# Substitutions in a minibinder modelled against 1,4-dihydroxy-2-naphthoyl-CoA hydrolase

Target, 1,4-dihydroxy-2-naphthoyl-CoA hydrolase: MSTPVHRATRQVRFQHCDPAGIVFYPRYFELLEEIVTTWLASLTDAGSEAALLAARGEAPRIERLECRFSRPSLLGEHIDYTLEVRDVDAARVTLDYRIQHGTEERVAGTIVLRWYRFAPRPEAAALPPTLRTRLGPPAQRT

Starting minibinder: MSDLDLIISLEGDGRYKIEIELNGKSLPAIIYKENGEPLSSKELMLLFFKVLDYLLRKEGIDIENYPDIFKNQIKQFRKEYGDDLDFDPERFRR

Structure prediction before any mutation:
Amino acid sequence: MSTPVHRATRQVRFQHCDPAGIVFYPRYFELLEEIVTTWLASLTDAGSEAALLAARGEAPRIERLECRFSRPSLLGEHIDYTLEVRDVDAARVTLDYRIQHGTEERVAGTIVLRWYRFAPRPEAAALPPTLRTRLGPPAQRT
Amino acid sequence: MSDLDLIISLEGDGRYKIEIELNGKSLPAIIYKENGEPLSSKELMLLFFKVLDYLLRKEGIDIENYPDIFKNQIKQFRKEYGDDLDFDPERFRR
Repeated sequence: MSTPVHRATRQVRFQHCDPAGIVFYPRYFELLEEIVTTWLASLTDAGSEAALLAARGEAPRIERLECRFSRPSLLGEHIDYTLEVRDVDAARVTLDYRIQHGTEERVAGTIVLRWYRFAPRPEAAALPPTLRTRLGPPAQRT
Repeated sequence: MSDLDLIISLEGDGRYKIEIELNGKSLPAIIYKENGEPLSSKELMLLFFKVLDYLLRKEGIDIENYPDIFKNQIKQFRKEYGDDLDFDPERFRR
């Protein structure tokens, strides 16, 4: 069984850049969060982030973020996000990510997402069972 | 190859540990206590820049001596957040 991988491409637009047309680093992570949450929600029974929030009041939040910044990304470039599942447990998903233009690395690192239920107040929650099953290796099945 | 490496981790009780390696050298680690909701990815990146800017100023480092890419990131952060942000360096001290 191969490790789950998700890929998405975005075009660098003016709103991502400083006045010189170079991506401002927080914009990478606005896009990363969109890509990750859309993908993970699609793997739950709710099927989408909006449905997951409406039905369960739940969302992932970053527990750990590792970033290695390399060459700049420029206005108009297409940047490719690659997400690979490193680990899944009862509460967390750990993903290795790369952001590339062609073969050139722009950002790479690791993101650990922990699930939360936000009502009546934020508290840790278990990972949805279908998400754990779909992202985990076969050895995690019982 | 990387000129800037960052680790942000939540250590429990709303305490975020920020670790920065700049040009191969580790800067002092900073603990930031957040009393509200867990931070979004954008908020974590803004926290990173607040901590980095604080450490650069504390060490007396002139950003003009940095590689252009890094310099531009700091300048953009200061432009977007510096004038409207009530920055309290005591929140970033251990």

All structures and outcomes here were computed, and none rests on an experiment.

## Step 1: p.Asp3Glu and p.Ser41Gly

Together, p.Asp3Glu and p.Ser41Gly were predicted to be tolerated, and the starting design remained the running best. Position 3, in the binder's first strand, only grazed target Phe69 with either acid. Ser41, in the binder's first helix, had hydrogen-bonded to the target's Phe29 backbone and to Glu33, against which it also packed. Glycine offered just a backbone hydrogen bond to Glu33, suggesting that the serine hydroxyl was dispensable.

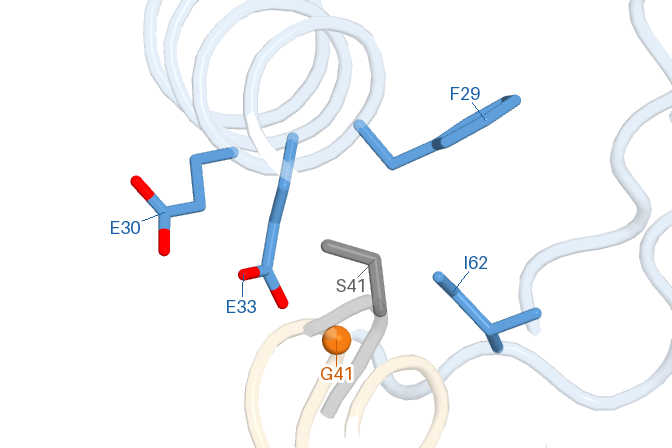
p.Ser41Gly beside target Phe29, Glu30, Glu33 and Ile62, with the old side chain in gray, the new in orange and target residues in blue. In every panel, a dashed line is a polar contact in that particular model; the text goes by what most predictions agree on, which may be fewer bonds.

## Step 2: p.Ser40Thr

The calculation was indifferent to p.Ser40Thr, so it was not kept. This binder loop residue brushed target Glu33 as serine, and both Glu33 and Arg61 as threonine. The added methyl group apparently lay too far toward the margin to matter.

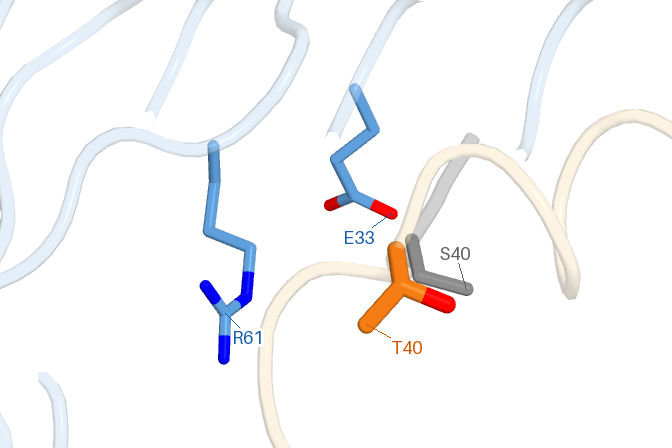
p.Ser40Thr with target Glu33 and Arg61.

## Step 3: p.Ile69Asp and p.Gln76Arg

Combining p.Ile69Asp with p.Gln76Arg left predicted stability about the same, and neither was retained. Binder loop position 69 lay against target Pro72 before and after. In the second helix, Gln76 had rested on target Asp18 and Phe24. Arginine kept the Phe24 contact and hydrogen-bonded to the Cys17 backbone, but brought positive charge near target Arg27, which lost its salt bridge with binder Glu80. Gains and losses may have cancelled.

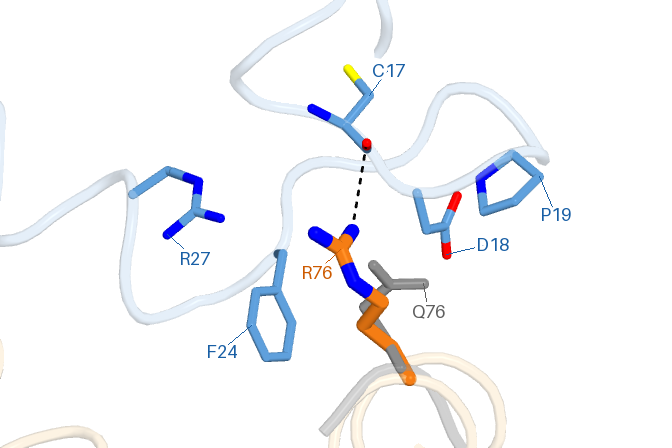
p.Gln76Arg among target Cys17, Asp18, Pro19, Phe24 and Arg27.

## Step 4: p.Ile7Ala and p.Phe49Tyr

The pair p.Ile7Ala and p.Phe49Tyr was predicted to be tolerated, leaving the running best unchanged. Shortening binder strand residue 7 reduced its packing against target Glu66 to a glancing touch, while nearby Ser9 gained a hydrogen bond to target Arg64. In the first helix, Tyr49 covered target Phe24, Tyr25 and Pro26 as phenylalanine had, so the patch seemed to have room for a hydroxyl.

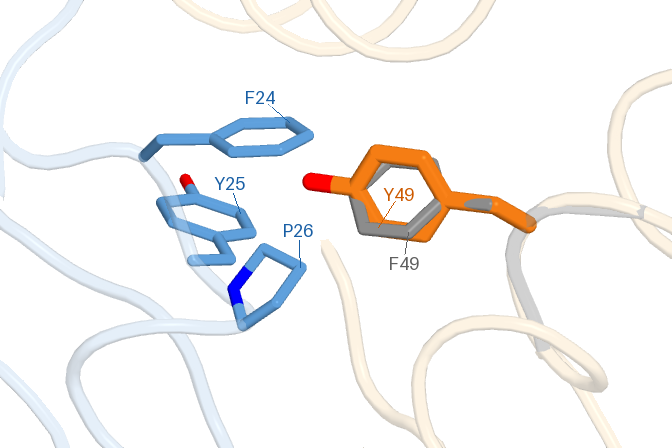
p.Phe49Tyr against target Phe24, Tyr25 and Pro26.

## Step 5: p.Lys42Glu

The charge reversal p.Lys42Glu was neither favored nor disfavored by the calculation and was set aside. Lys42, in the binder's first helix, had made only faint contact with target Glu30 and Glu33. Glutamate formed a salt bridge with target Arg27 but also pressed against the like-charged Glu30. On a surface carrying both charges, attraction probably came at the price of repulsion.

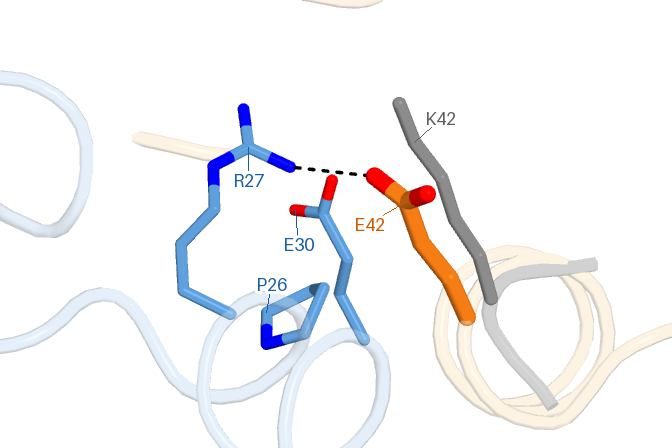
p.Lys42Glu near target Pro26, Arg27 and Glu30.

## Step 6: p.Leu6Met and p.Leu39Phe

Introducing p.Leu6Met and p.Leu39Phe was predicted to be highly damaging, and both were discarded. In the binder strand, Met6 preserved leucine's packing and backbone hydrogen bonding with target Cys67. In the loop, Leu39 had skimmed target Arg61 and Ile62, whereas phenylalanine found no consistent partner. Binder Glu37 also lost contact with target Phe118. These modest changes did not explain so large a decline, and neither substitution could be singled out.

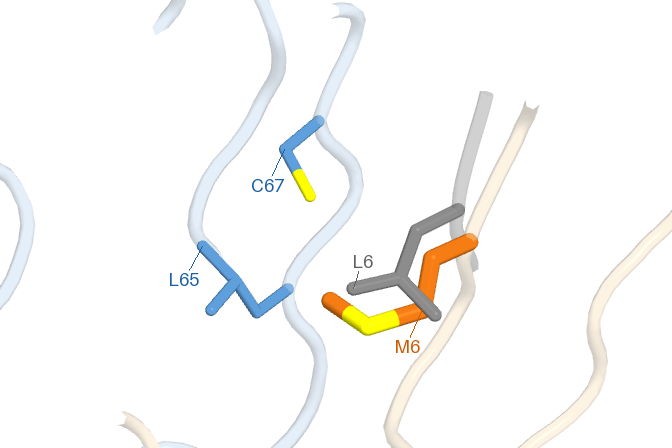
p.Leu6Met beside target Leu65 and Cys67.

## Step 7: p.Leu6Met and p.Ile8Asp

The combination of p.Leu6Met and p.Ile8Asp was strongly disfavored by the calculation and was dropped. Binder Leu6 and Ile8 had paired, backbone to backbone, with target Cys67 and Leu65, but the variant could not be placed reliably on the target. Aspartate is a poor strand former and is costly to bury, so it may have disturbed this pairing. Because Met6 also featured in the previous step's decline, it remained equally suspect.

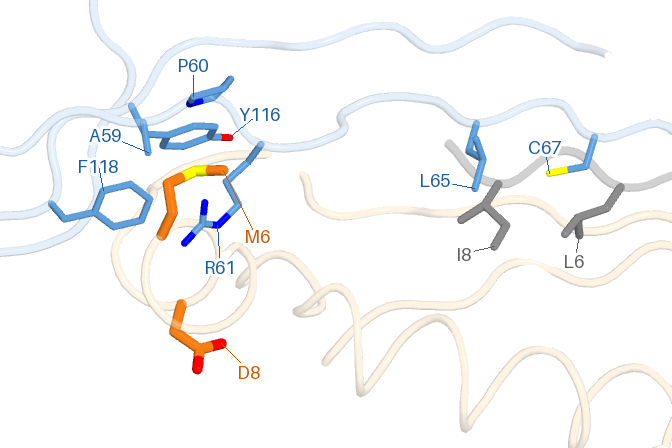
p.Leu6Met and p.Ile8Asp laid onto the earlier design's pose, near target Arg61, Leu65, Cys67, Tyr116 and Phe118.

## Step 8: p.Ser9Thr

On its own, p.Ser9Thr was predicted to be tolerated but was not adopted. Binder Ser9 had leaned on target Arg64, and threonine hydrogen-bonded to it. Threonine generally suits a strand, yet the new bond brought no evident benefit, perhaps because water competes well for an arginine side chain.

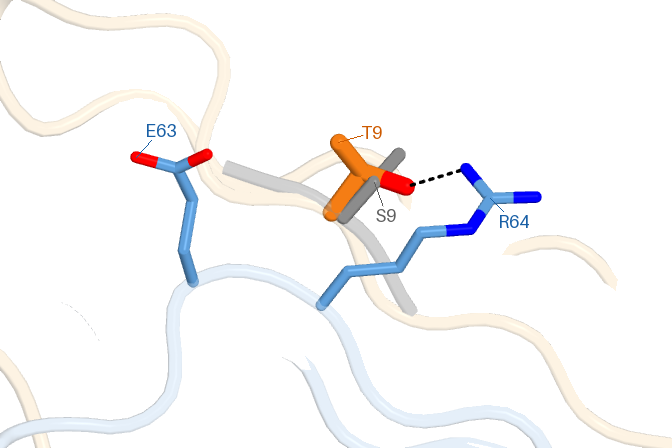
p.Ser9Thr with target Glu63 and Arg64.

## Step 9: p.Leu6Ala

The truncation p.Leu6Ala had a neutral predicted effect, and the running best stood. Alanine gave up leucine's packing against target Cys67 but maintained the backbone hydrogen bonding, while binder Asp5 came to rest on target Arg68. The useful contribution of position 6 therefore appeared to come mainly from its backbone.

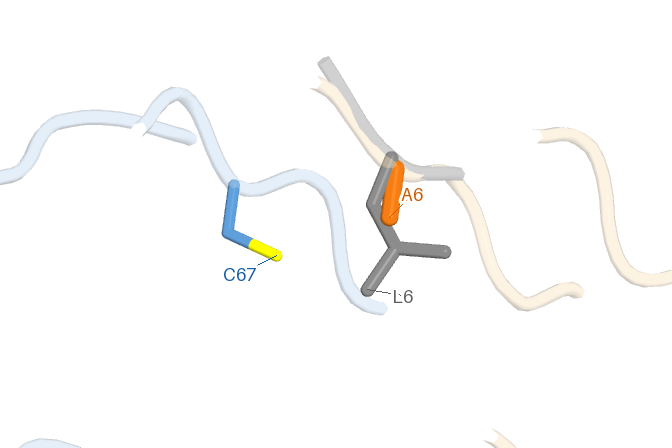
p.Leu6Ala opposite target Cys67.

## Step 10: p.Leu6Lys and p.Glu37Met

Jointly, p.Leu6Lys and p.Glu37Met were predicted to destabilize the complex severely and were rejected. Binder Lys6 lost the backbone pairing with target Cys67 and only brushed Cys67 and Arg68. In the loop, Met37 lay against target Phe118 and Pro122 just as glutamate had. The broken pairing, which alanine had preserved, was the more plausible cause, although the two substitutions were not separated.

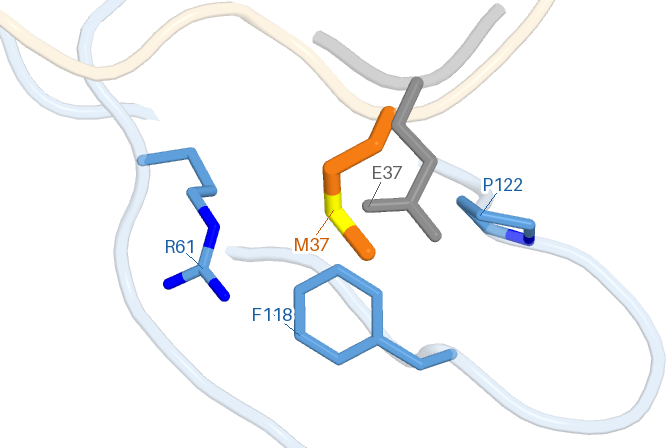
p.Glu37Met near target Arg61, Phe118 and Pro122.

## Step 11: p.Phe49Met

The calculation rated p.Phe49Met as tolerated, and it was not carried forward. Methionine held on to target Phe24 and Pro26 but no longer packed against Tyr25. Elsewhere, binder Asp3 gained backbone pairing with target Phe69. An aromatic ring was apparently unnecessary at position 49 when another hydrophobic side chain took its place.

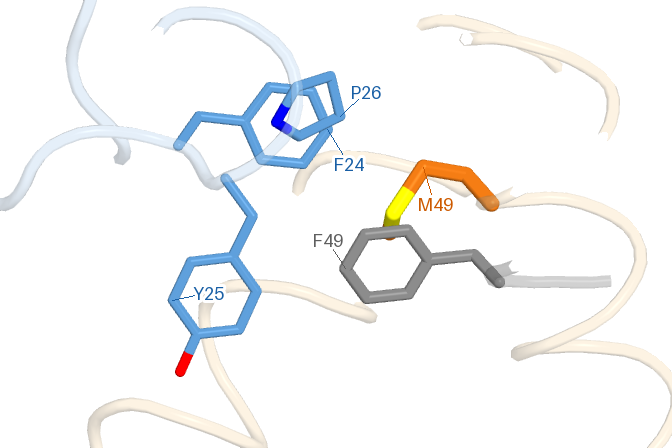
p.Phe49Met against target Phe24, Tyr25 and Pro26.

## Step 12: p.Leu6Asp and p.Ser41His

With p.Leu6Asp and p.Ser41His, the predicted damage was severe, and the running best was retained. No trustworthy binding arrangement emerged, so new contacts could not be assigned. Aspartate may have upset the strand pairing with target Cys67, or histidine may have been too bulky where serine had nestled against target Phe29 and Glu33. Either explanation, or both, could apply.

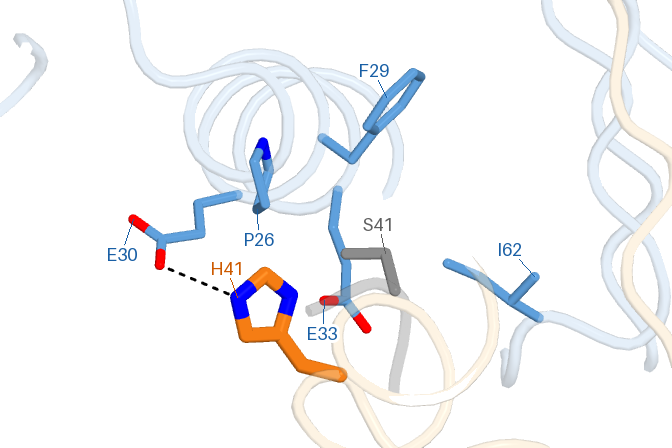
p.Ser41His among target Pro26, Phe29, Glu30, Glu33 and Ile62.

## Step 13: p.Gln73Ile

The single substitution p.Gln73Ile was predicted to destabilize the complex and was discarded. From the binder's second helix, Gln73 had hydrogen-bonded to the backbone of target Val23 and Tyr25 while lying against Phe24 and Tyr25. Isoleucine kept only the Tyr25 packing. Its hydrocarbon side chain could not satisfy those backbone groups, which probably accounted for the loss: even beside aromatic rings, a polar residue can be the better partner.

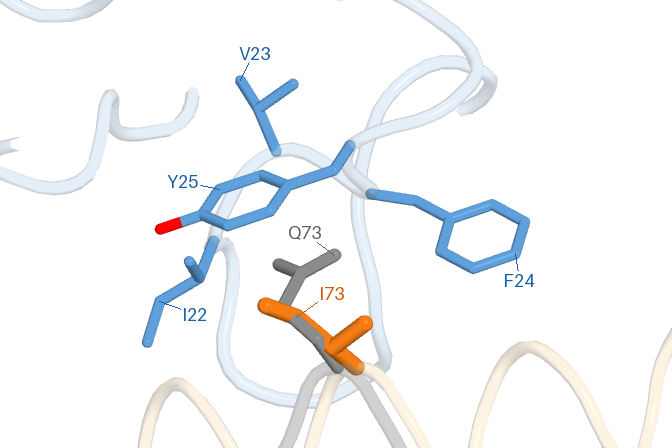
p.Gln73Ile beside target Ile22, Val23, Phe24 and Tyr25.

## Step 14: p.Phe49Leu

The substitution p.Phe49Leu was predicted to be advantageous, and this variant became the running best. Leucine retained target Phe24 and Pro26 and released Tyr25. Along the same binder helix, Leu46 now packed against target Pro26, Phe48 reached target Phe69, and Ser41 added a backbone hydrogen bond to target Glu33.

Methionine had also released Tyr25 without benefit, so that alone was not the explanation. Leucine's compact, branched shape may have let the helix settle more closely than phenylalanine, tyrosine or methionine allowed.

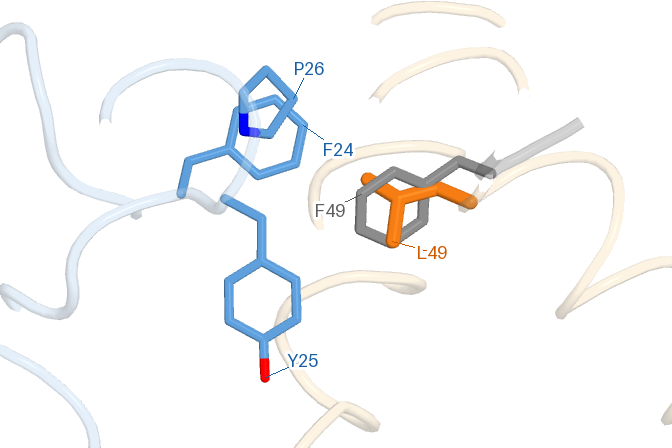
p.Phe49Leu against target Phe24, Tyr25 and Pro26.

## Step 15: p.Lys42Glu and p.Gln73Asn

On the new running best, p.Lys42Glu with p.Gln73Asn was disfavored by the calculation, and neither was kept. Binder Lys42 had by now formed a salt bridge with target Glu30, which glutamate replaced with a like-charge contact. The shorter Asn73 still packed against target Phe24 and Tyr25 and bonded to the Tyr25 backbone, but no longer reached Val23. That loss echoed the isoleucine result. However, Glu42 had been tolerated only in a design without the Glu30 bridge, so either substitution could have contributed.

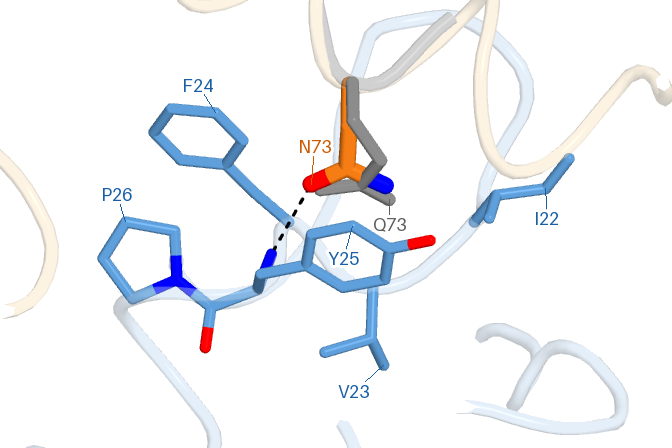
p.Gln73Asn beside target Ile22, Val23, Phe24, Tyr25 and Pro26.

## Step 16: p.Phe48Ile

The exchange p.Phe48Ile was predicted to be damaging, so phenylalanine stayed. In the binder's first helix, its ring had spanned target Tyr25 and Phe69, whereas isoleucine reached only Tyr25. Binder Ser41 also lost its contacts with target Phe29. New contacts along the binder strand did not compensate, suggesting that this site needed the reach of the larger ring.

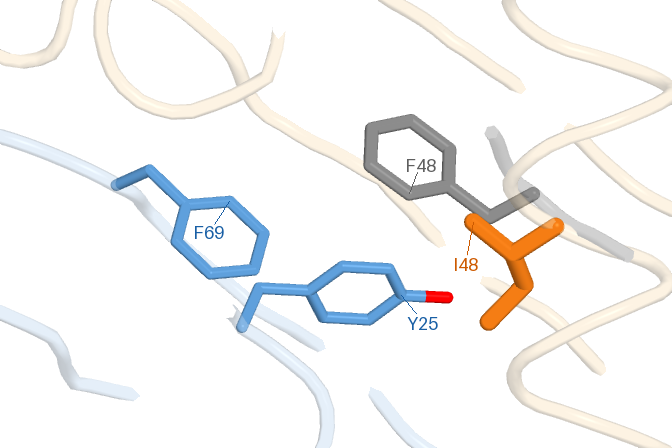
p.Phe48Ile with target Tyr25 and Phe69.

## Step 17: p.Met45Val and p.Lys79Gln

Made together, p.Met45Val and p.Lys79Gln were predicted to be tolerated, and the running best did not change. In the binder's first helix, Met45 had contacted target Pro26, Phe29 and Leu65. Valine traded Leu65 for Tyr25, staying on a largely nonpolar surface that seemed to accept either shape. In the second helix, Lys79 had scarcely met target Pro19, and glutamine made no lasting contact.

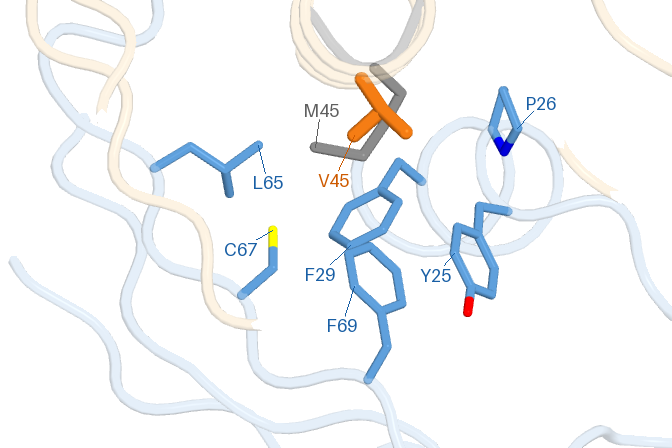
p.Met45Val among target Tyr25, Pro26, Phe29, Leu65, Cys67 and Phe69.

## Step 18: p.Ser41Glu

By itself, p.Ser41Glu was predicted to destabilize the complex greatly and was rejected. Serine's hydrogen bonds to target Phe29 and Glu33 disappeared, and glutamate lay against target Ile62 and the like-charged Glu33. Binder Lys42 also lost its salt bridge with target Glu30. Since glycine had been tolerated without a hydroxyl, repulsion and crowding were the likelier causes. Crowding would also fit the histidine variant.

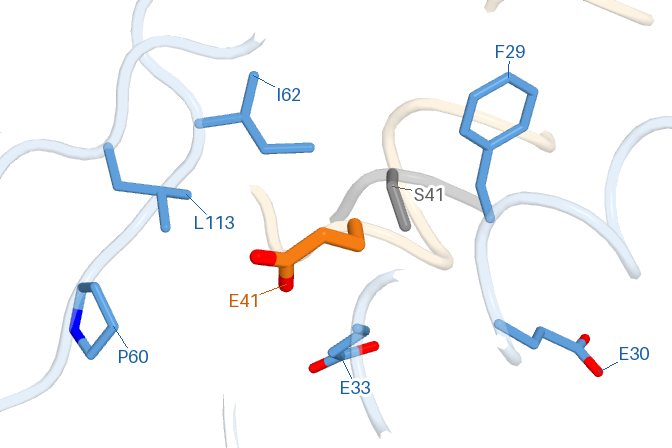
p.Ser41Glu near target Phe29, Glu30, Glu33 and Ile62.

## Step 19: p.Leu6Ala and p.Ser41Gly

Adding p.Leu6Ala and p.Ser41Gly was predicted to stabilize the complex, and both entered the running best. Binder Ala6 kept its backbone pairing with target Cys67, and Gly41 kept a backbone hydrogen bond to target Glu33. Binder Asp5 gained packing against target Arg68, while the salt bridges from binder Lys42 to target Glu30 and from binder Glu80 to target Arg27 were lost.

Each substitution had appeared earlier in a neutral variant carrying Phe49. Alongside Leu49, smaller side chains may have allowed a closer fit, but the contacts did not establish this or show which substitution mattered.

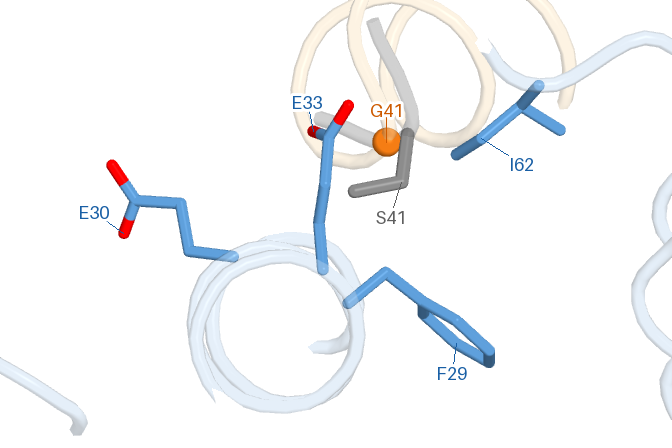
p.Ser41Gly beside target Phe29, Glu30, Glu33 and Ile62.

## The final design

The best design overall carried p.Leu6Ala, p.Ser41Gly and p.Phe49Leu. The calculation strongly favored it over the starting design and modelled its interface with confidence.

Final minibinder: MSDLDAIISLEGDGRYKIEIELNGKSLPAIIYKENGEPLSGKELMLLFLKVLDYLLRKEGIDIENYPDIFKNQIKQFRKEYGDDLDFDPERFRR

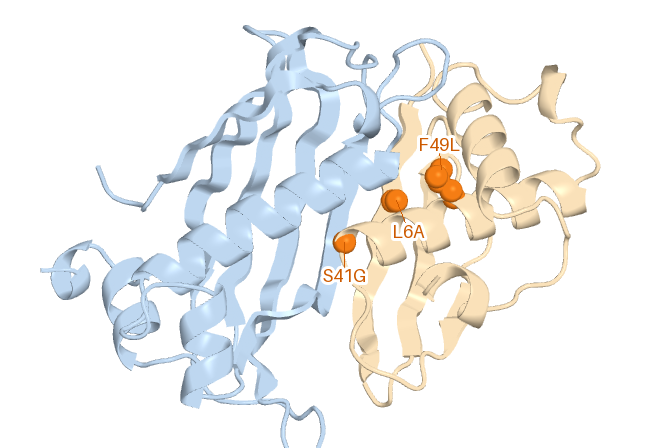
The whole final complex, with the target in pale blue, the binder in pale orange and side chains that differ from the start as orange spheres.

## What the predictions favor against this target

The predictions favor a binder strand whose residues 4, 6, 8 and 10 pair through their backbones with target Phe69, Cys67, Leu65 and Glu63. Alanine was sufficient at position 6. Methionine, lysine or aspartate there, and aspartate at position 8, appeared only in strongly disfavored pairs, so they warrant caution without being individually implicated.

In the binder's first helix, the calculations favor glycine or serine at position 41, facing target Glu33, and argue against acid or bulk there. The target's nonpolar surface was best served by phenylalanine at 48, spanning Tyr25 and Phe69, and leucine at 49, on Phe24 and Pro26. Position 45 accepted methionine or valine.

In the second helix, the predictions favor glutamine at 73, which was long and polar enough to bond to the backbone of target Val23 and Tyr25. Shortening it or making it hydrophobic is best avoided. Adding peripheral hydrogen bonds or salt bridges brought no predicted gain, so the priorities appear to be intact strand pairing, satisfied backbone groups and closely fitted side chains.